The surface covered here is a β-sheet face of elongation factor 1-beta from the TACK group of archaea. Its strands present a patch of leucine and isoleucine side chains, along with polar and positively charged ones. The binder is a nanobody, with three variable loops called CDR1, CDR2 and CDR3.

Target sequence: MGKVLVLVRLLPEDVETTPETLLERVKEKLPEIYEVLRHQAEPIAFGLQALRMIIAMPEEYIGGTNELEEILSQVQGVSQVDVLNVSRAL

Starting nanobody: QVQLQESGGGLVQAGGSLRLSCAASGTISDMSRMGWYRQAPGKEREFVATILGEDYTNYADSVKGRFTISRDNAKNTVYLQMNSLKPEDTAVYYCAVDRDFTGEFDYWGQGTQVTVSS

Predicted structure:
Amino acid sequence: MGKVLVLVRLLPEDVETTPETLLERVKEKLPEIYEVLRHQAEPIAFGLQALRMIIAMPEEYIGGTNELEEILSQVQGVSQVDVLNVSRAL
Amino acid sequence: QVQLQESGGGLVQAGGSLRLSCAASGTISDMSRMGWYRQAPGKEREFVATILGEDYTNYADSVKGRFTISRDNAKNTVYLQMNSLKPEDTAVYYCAVDRDFTGEFDYWGQGTQVTVSS
């Protein structure tokens, strides 16, 4: 048993909050049990860009994605957190 | 959308090595997950290895330490280096891709035969 991989999308508050800025803030706030494996900018509209991330977390972690979502929602510049998919690493 | 073609299979003696390749055509990104599965005659298809990006790997317990999955995103190619081969590794090996990270491997190759003689 290993890891669960979570695909999340962070919507920024405004066009001046870039995916790069969000990623830096996420890495500063995210506990070490969560590992950002991949990230990608997603254009939404008129200069607004979301941050997509694949985050690994331990499979035995009882809290599921609720704690992850709470942490990400508190990152400065994030207006919305979407969990798009949850899958086992296998 | 994505087509996969395996190569590199063949006959090898126990203890030997083979390297499988899987060339992908179509759009694949480092957000895509690629993998290898195998199926022996009369058995269910089983997981061998997966890779996300170029460095996040997972292996079946039966192949850990002997097999190494790797990926060259510039060539849209995933590899399986198989060392210390055993007769029980005999199977058709399939390349698979979860292009959009949905949790399901939707694209599969036709397979390449690996036969390990004792």

Residues are numbered sequentially along each chain, not by an antibody convention. Nothing here has been measured: all structures and effects on binding are computed predictions.

## Mutant 1: positions 31, 100 and 102

With M to F at position 31, D to E at position 100 and T to S at position 102, the mutant is predicted to bind about as well as the starting design. In CDR1, M31 lies against target R38, Q40 and I54, and the larger F31 also reaches target L7, H39, R52 and M53. In CDR3, position 100 still has no lasting contact, while the S102 backbone gains a hydrogen bond to target N85. Binder R33, however, loses its bond to the backbone of target A89. Gains and losses may cancel, and the starting sequence remains the working design.

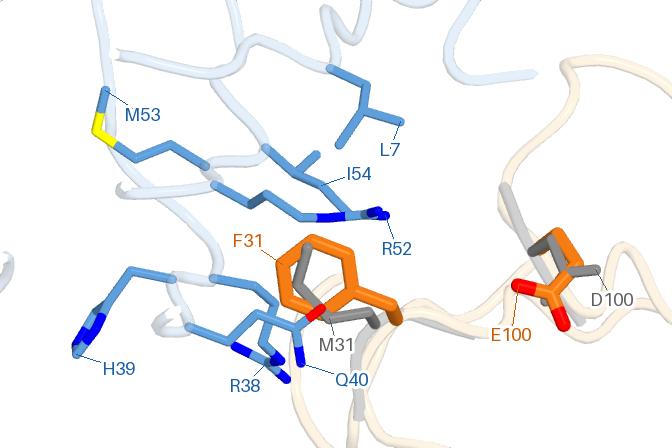
M to F at position 31 and D to E at position 100, with old side chains gray, new ones orange, and target residues including R38, Q40 and I54 blue. The close-ups each come from a single predicted structure, whose polar contacts are dashed; a bond that most other predictions lack is treated as absent in the text.

## Mutant 2: positions 52, 55 and 56

Once CDR2 takes L to E at position 52, D to Q at position 55 and Y to F at position 56, the nanobody is expected to bind far more loosely. Beforehand, L52 rests on target L37, R38 and I54, D55 forms a salt bridge with target R38, and Y56 covers target L5 and L37. The mutant cannot be placed reliably. Burying a charge among hydrophobic side chains is a plausible cause, though the edits are not separated. None is kept.

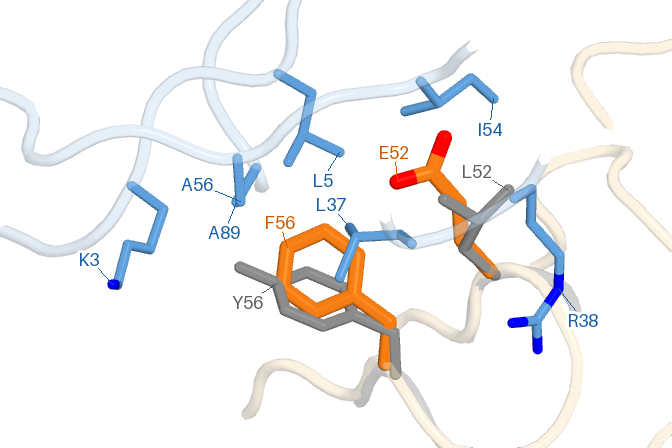
Y to F at position 56 and L to E at position 52, overlaid on the earlier pose beside target L5, L37, R38 and I54.

## Mutant 3: position 102

Given T to R at position 102, predicted binding stays roughly level. T102 only grazes target N85, whereas R102 bonds to it through the backbone, which requires no particular side chain. Binder M31 gains contact with target R52, and binder N58 replaces R33 in bonding to target A89. These shifts bring no clear benefit, so T102 stays.

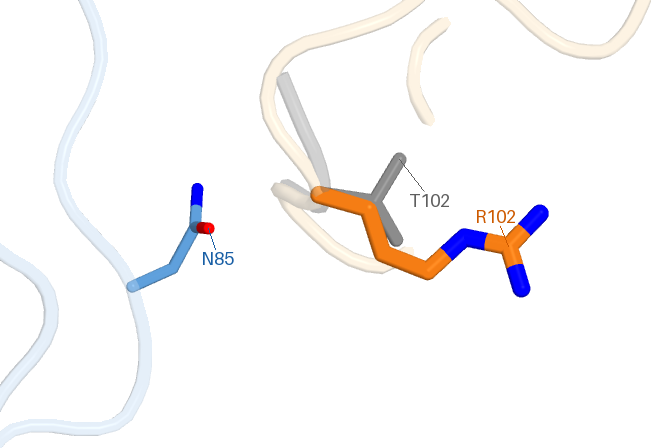
T to R at position 102, beside target N85.

## Mutant 4: positions 31, 99 and 101

Modeling suggests that, upon M to I at position 31, R to L at position 99 and F to L at position 101, the binder loses affinity. Binder R99 has no stable contact to lose, but M31 lies on the sheet, and F101 in CDR3 sits on target L5, L7 and I54. No dependable pose emerges for the mutant. The branched replacements may fill these sites poorly despite being hydrophobic, and the edits are dropped.

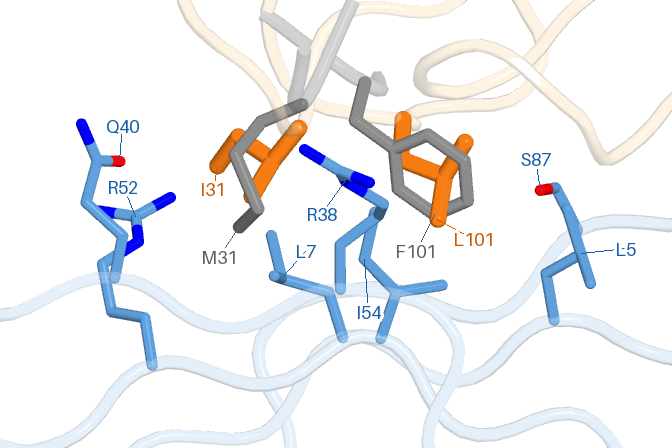
F to L at position 101 and M to I at position 31, near target L5, L7, Q40 and I54.

## Mutant 5: positions 30, 56 and 101

For D to E at position 30, Y to W at position 56 and F to G at position 101, the computed change in binding is a large decrease. Binder D30 only brushes target R38, while Y56 and F101 cover the hydrophobic patch. The new contacts are uncertain, but glycine removes one ring and tryptophan enlarges the other, and either could spoil the fit. The working design stands.

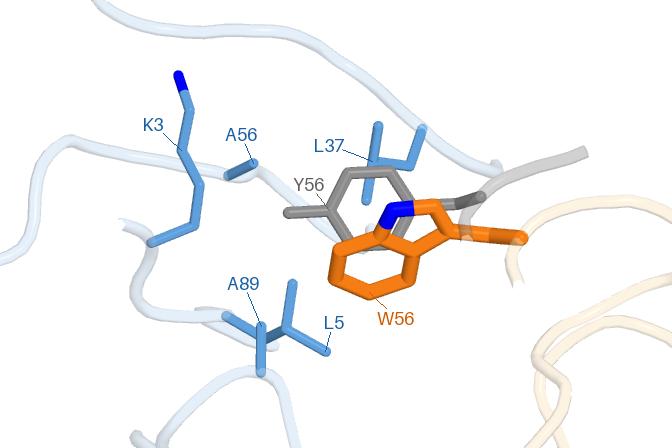
Y to W at position 56, near target K3, L5 and L37.

## Mutant 6: position 101

The mutant with F to Y at position 101 is predicted to be a far weaker binder than the working design. F101 combines hydrophobic packing with a backbone hydrogen bond to target N85, whereas Y101 yields no trustworthy pose. The only difference is a hydroxyl group, so the site around target L5, L7 and I54 probably lacks either room or a polar partner for it. F101 stays.

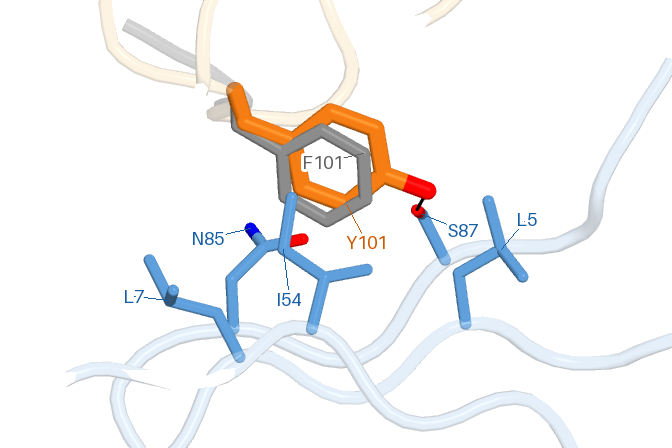
F to Y at position 101, among target L5, L7, I54, N85 and S87.

## Mutant 7: positions 30, 52 and 103

Once D to Q at position 30, L to F at position 52 and G to D at position 103 are made, the nanobody is modeled as binding more tightly. F52 keeps the leucine's packing on target L37, R38 and I54 and extends to L5, although the backbone bond to R38 goes. Positions 30 and 103 previously made only glancing contact. Now Q30 lies against target R38 and bonds to the H39 backbone, and D103 bonds to target N85.

Elsewhere, binder M31 and Y56 gain packing, while binder R33 and F47 release target R88, A89 and L90. Broader coverage of the hydrophobic patch may explain the gain, but no edit is isolated. All three enter the working design.

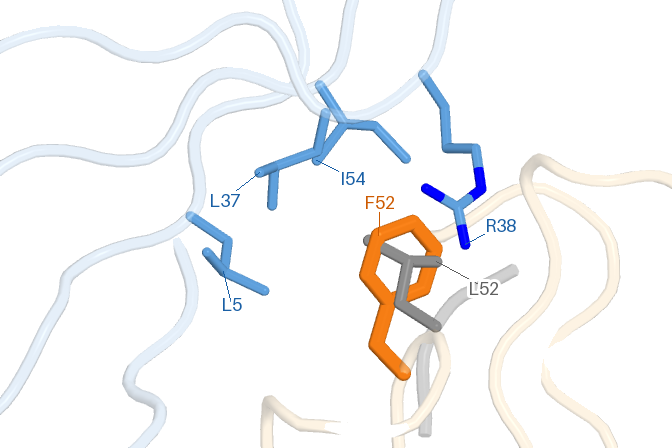
L to F at position 52, with target L5, L37, R38 and I54.

## Mutant 8: position 31

Given M to F at position 31 alone, predicted binding rises. M31 by now touches target R38, H39, Q40, R52 and I54. The ring keeps these and adds target L7 and M53, and the binder's Q30 backbone gains a bond to target R38. A broad, rigid ring probably suits this mix of hydrophobic groups and the carbon stems of long polar side chains. In mutant 1, the companion edits or the different background may have masked this benefit. F31 is carried forward.

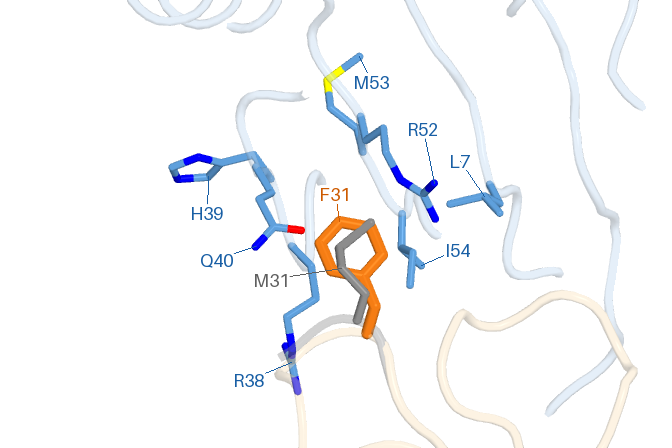
M to F at position 31, with target L7, R38, Q40, R52, M53 and I54.

## Mutant 9: position 53

Modeling suggests that, upon G to E at position 53, the binder loses affinity. This CDR2 glycine scarcely meets target R38, while glutamate forms a salt bridge with it, so the contacts do not explain the loss. Stripping water from the charges or restricting the loop could cost more than the ion pair returns. G53 stays.

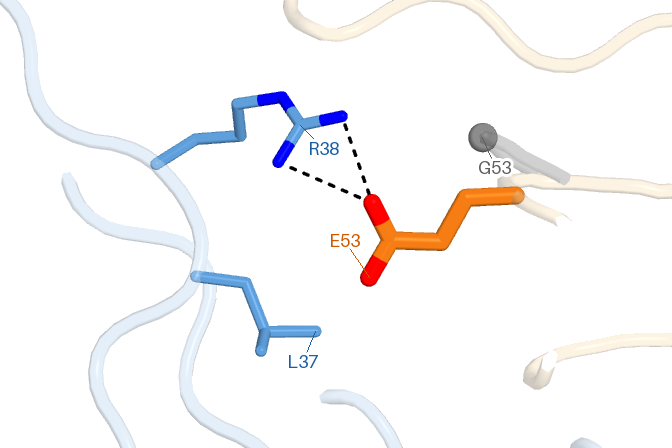
G to E at position 53, beside target L37 and R38.

## Mutant 10: positions 30, 56 and 100

For Q to Y at position 30, Y to A at position 56 and D to M at position 100, the predicted effect is a large decrease in binding. In the working design, Q30 bonds to target R38 and H39, Y56 spans target K3, L5, L37 and A89, and D100 is peripheral. The mutant has no reliable placement. Alanine cannot cover the tyrosine's area, which probably contributes, and the edits are discarded.

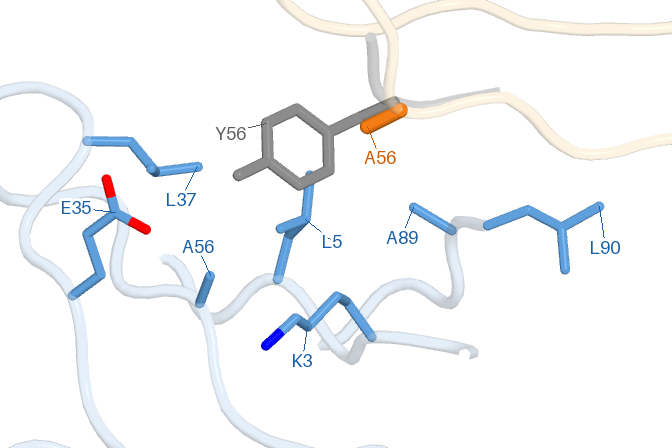
Y to A at position 56, overlaid on the earlier pose near target K3, L5, L37 and A89.

## Mutant 11: positions 30, 101 and 102

With Q to W at position 30, F to K at position 101 and T to L at position 102, the mutant is expected to be a far weaker binder. T102 hardly touches the target, but Q30 bonds to it, and F101 now rests on target L5, I54 and S87. The new pose is unresolved, though a charged lysine seems ill suited to that largely nonpolar site. Nothing is carried forward.

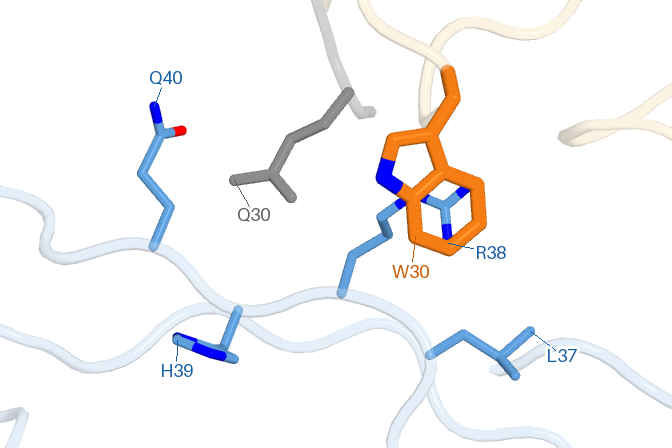
Q to W at position 30, overlaid on the earlier pose beside target R38, H39 and Q40.

## Mutant 12: positions 28, 30 and 103

Once I to L at position 28, Q to D at position 30 and D to G at position 103 are introduced, the nanobody is predicted to bind more tightly. Position 28 makes no persistent contact in either form. D30 keeps the packing and backbone bond to target R38 but loses the bond to H39, and G103 gives up the bond to target N85.

The contacts do not account for the gain, although aspartate may benefit from the positive charge of target R38. All three edits join the working design. Two restore starting residues, which suggests that F52 is the useful part of mutant 7.

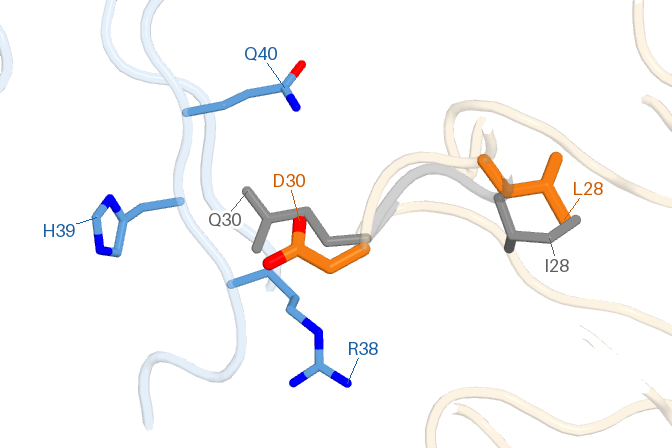
Q to D at position 30 and I to L at position 28, with target R38, H39 and Q40.

## Mutant 13: position 30

Given D to Y at position 30, computed binding drops. Both residues lie against target R38 and bond to it through their backbones, so the contacts offer no explanation. Lost charge attraction or added bulk may be responsible. D30 is retained.

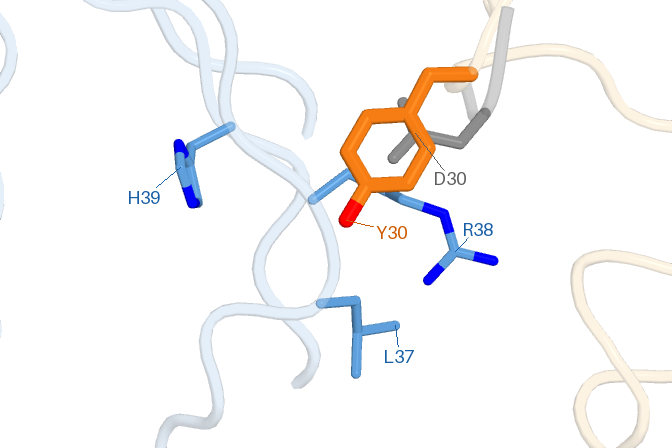
D to Y at position 30, beside target L37, R38 and H39.

## Mutant 14: positions 30, 31 and 56

Modeling suggests that, upon D to Y at position 30, F to Q at position 31 and Y to L at position 56, the binder loses much of its affinity. No dependable pose is found. Y30 is already unfavorable alone, and removing the rings that cover target L7 and I54 (F31) and target L5 and L37 (Y56) probably deepens the loss. The edits are set aside.

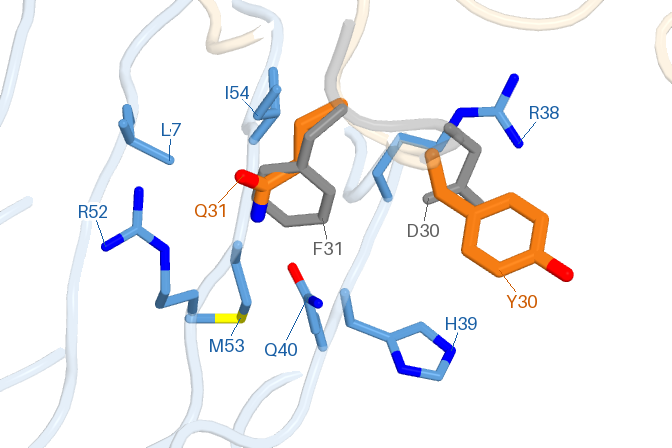
F to Q at position 31 and D to Y at position 30, near target L7, R38, Q40 and I54.

## Mutant 15: positions 53, 57 and 102

For G to Y at position 53, T to L at position 57 and T to E at position 102, the modeled change in binding is a large decrease. Y53 gains packing on target R38 and I54, but binder F52 loses contact with R38, suggesting that the rings compete for space. The backbone bond between binder T57 and target L90 also disappears, while position 102 remains marginal. The working design is unchanged.

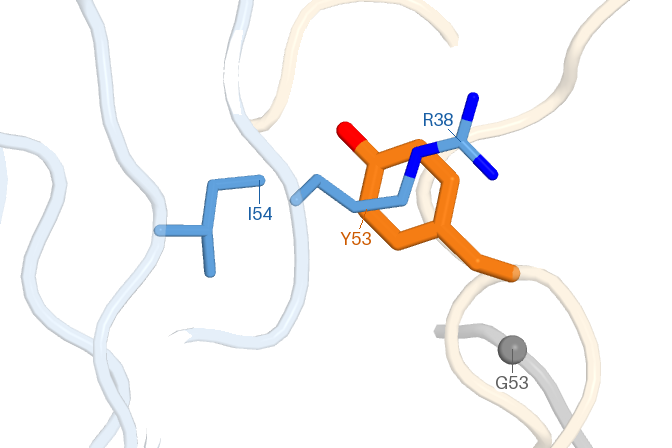
G to Y at position 53, with target R38 and I54.

## Mutant 16: positions 55, 56 and 101

With D to I at position 55, Y to V at position 56 and F to S at position 101, the mutant is predicted to bind far more weakly than the working design. D55 now only skims target L90, whereas Y56 and F101 both cover target L5 and its neighbors. The new contacts cannot be assigned, but shrinking both rings probably uncovers the patch. No edit is kept.

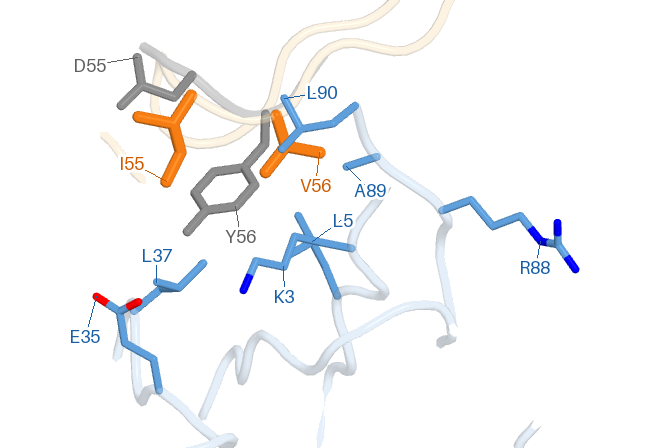
Y to V at position 56 and D to I at position 55, overlaid on the earlier pose near target L5, L37, A89 and L90.

## Mutant 17: positions 31, 55 and 57

Once F to Y at position 31, D to S at position 55 and T to G at position 57 are made, the nanobody is expected to bind far more loosely. Y31 gains a hydrogen bond to the backbone of target R52 but stops packing against H39, R52 and M53. S55 and G57 preserve the earlier contacts with target L90, though glycine may loosen the loop.

Binder F101 gains target L7, binder Y56 loses target K3, and binder K64 approaches the like charge of target R88. Poorer packing and repulsion may together outweigh the new bond. The edits are dropped.

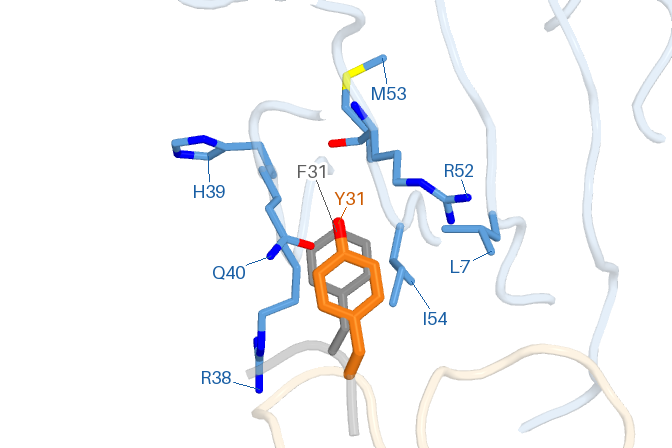
F to Y at position 31, with target L7, R38, Q40, R52 and I54.

## Mutant 18: positions 31, 33 and 53

Given F to L at position 31, R to K at position 33 and G to A at position 53, predicted binding drops. K33 preserves the arginine's bond to target S87, and A53, like glycine, only grazes target R38. L31 reaches just target Q40, R52 and I54, and binder D30 lets go of target R38, although binder F101 gains target L7. Reduced CDR1 coverage is the likeliest cause, and the working design stands.

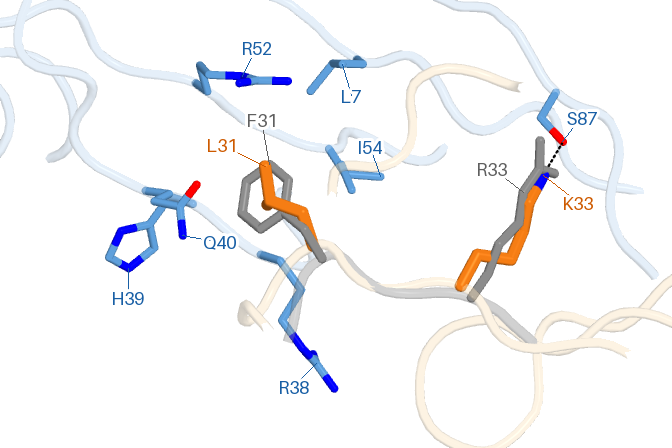
F to L at position 31 and R to K at position 33, with target R38, Q40, R52, I54 and S87.

## The resulting design

The best design overall is mutant 12, predicted to bind far better than the starting nanobody. Its net edits are I to L at position 28, M to F at position 31 and L to F at position 52.

Final nanobody: QVQLQESGGGLVQAGGSLRLSCAASGTLSDFSRMGWYRQAPGKEREFVATIFGEDYTNYADSVKGRFTISRDNAKNTVYLQMNSLKPEDTAVYYCAVDRDFTGEFDYWGQGTQVTVSS

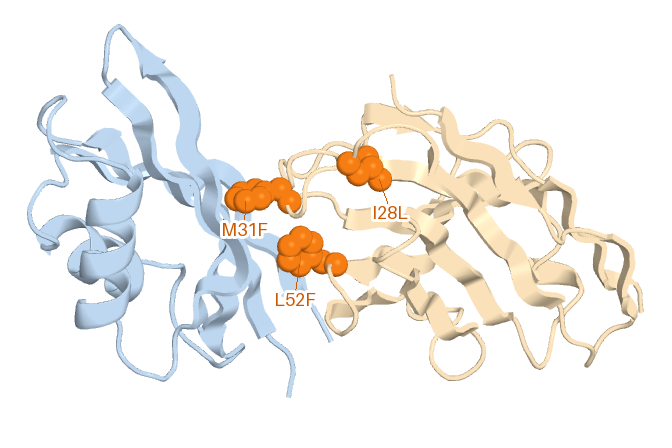
The whole final complex, with the target pale blue, the binder pale orange, and side chains that differ from the start as orange spheres.

The predictions favor a binder that covers this sheet with aromatic rings from all three loops. F31 spreads over target L7, R38 to Q40 and R52 to I54. F52 covers target L5, L37, R38 and I54, Y56 spans target K3, L5, L37 and A89, and F101 rests on target L5, I54 and S87. Single edits support phenylalanine at positions 31 and 101, while the case for F52 and Y56 rests on combined edits.

Around this core, hydrogen bonds link binder D30, R33, T57 and F101 to target R38, S87, L90 and N85, respectively, mostly through the binder's backbone. The predictions prefer aspartate to tyrosine at position 30, and favor glycine at position 53. They disfavor smaller or charged residues in the aromatic core, and an added hydroxyl at position 101 and possibly 31. On this surface, they reward closely fitted nonpolar packing more consistently than an extra hydrogen bond or salt bridge.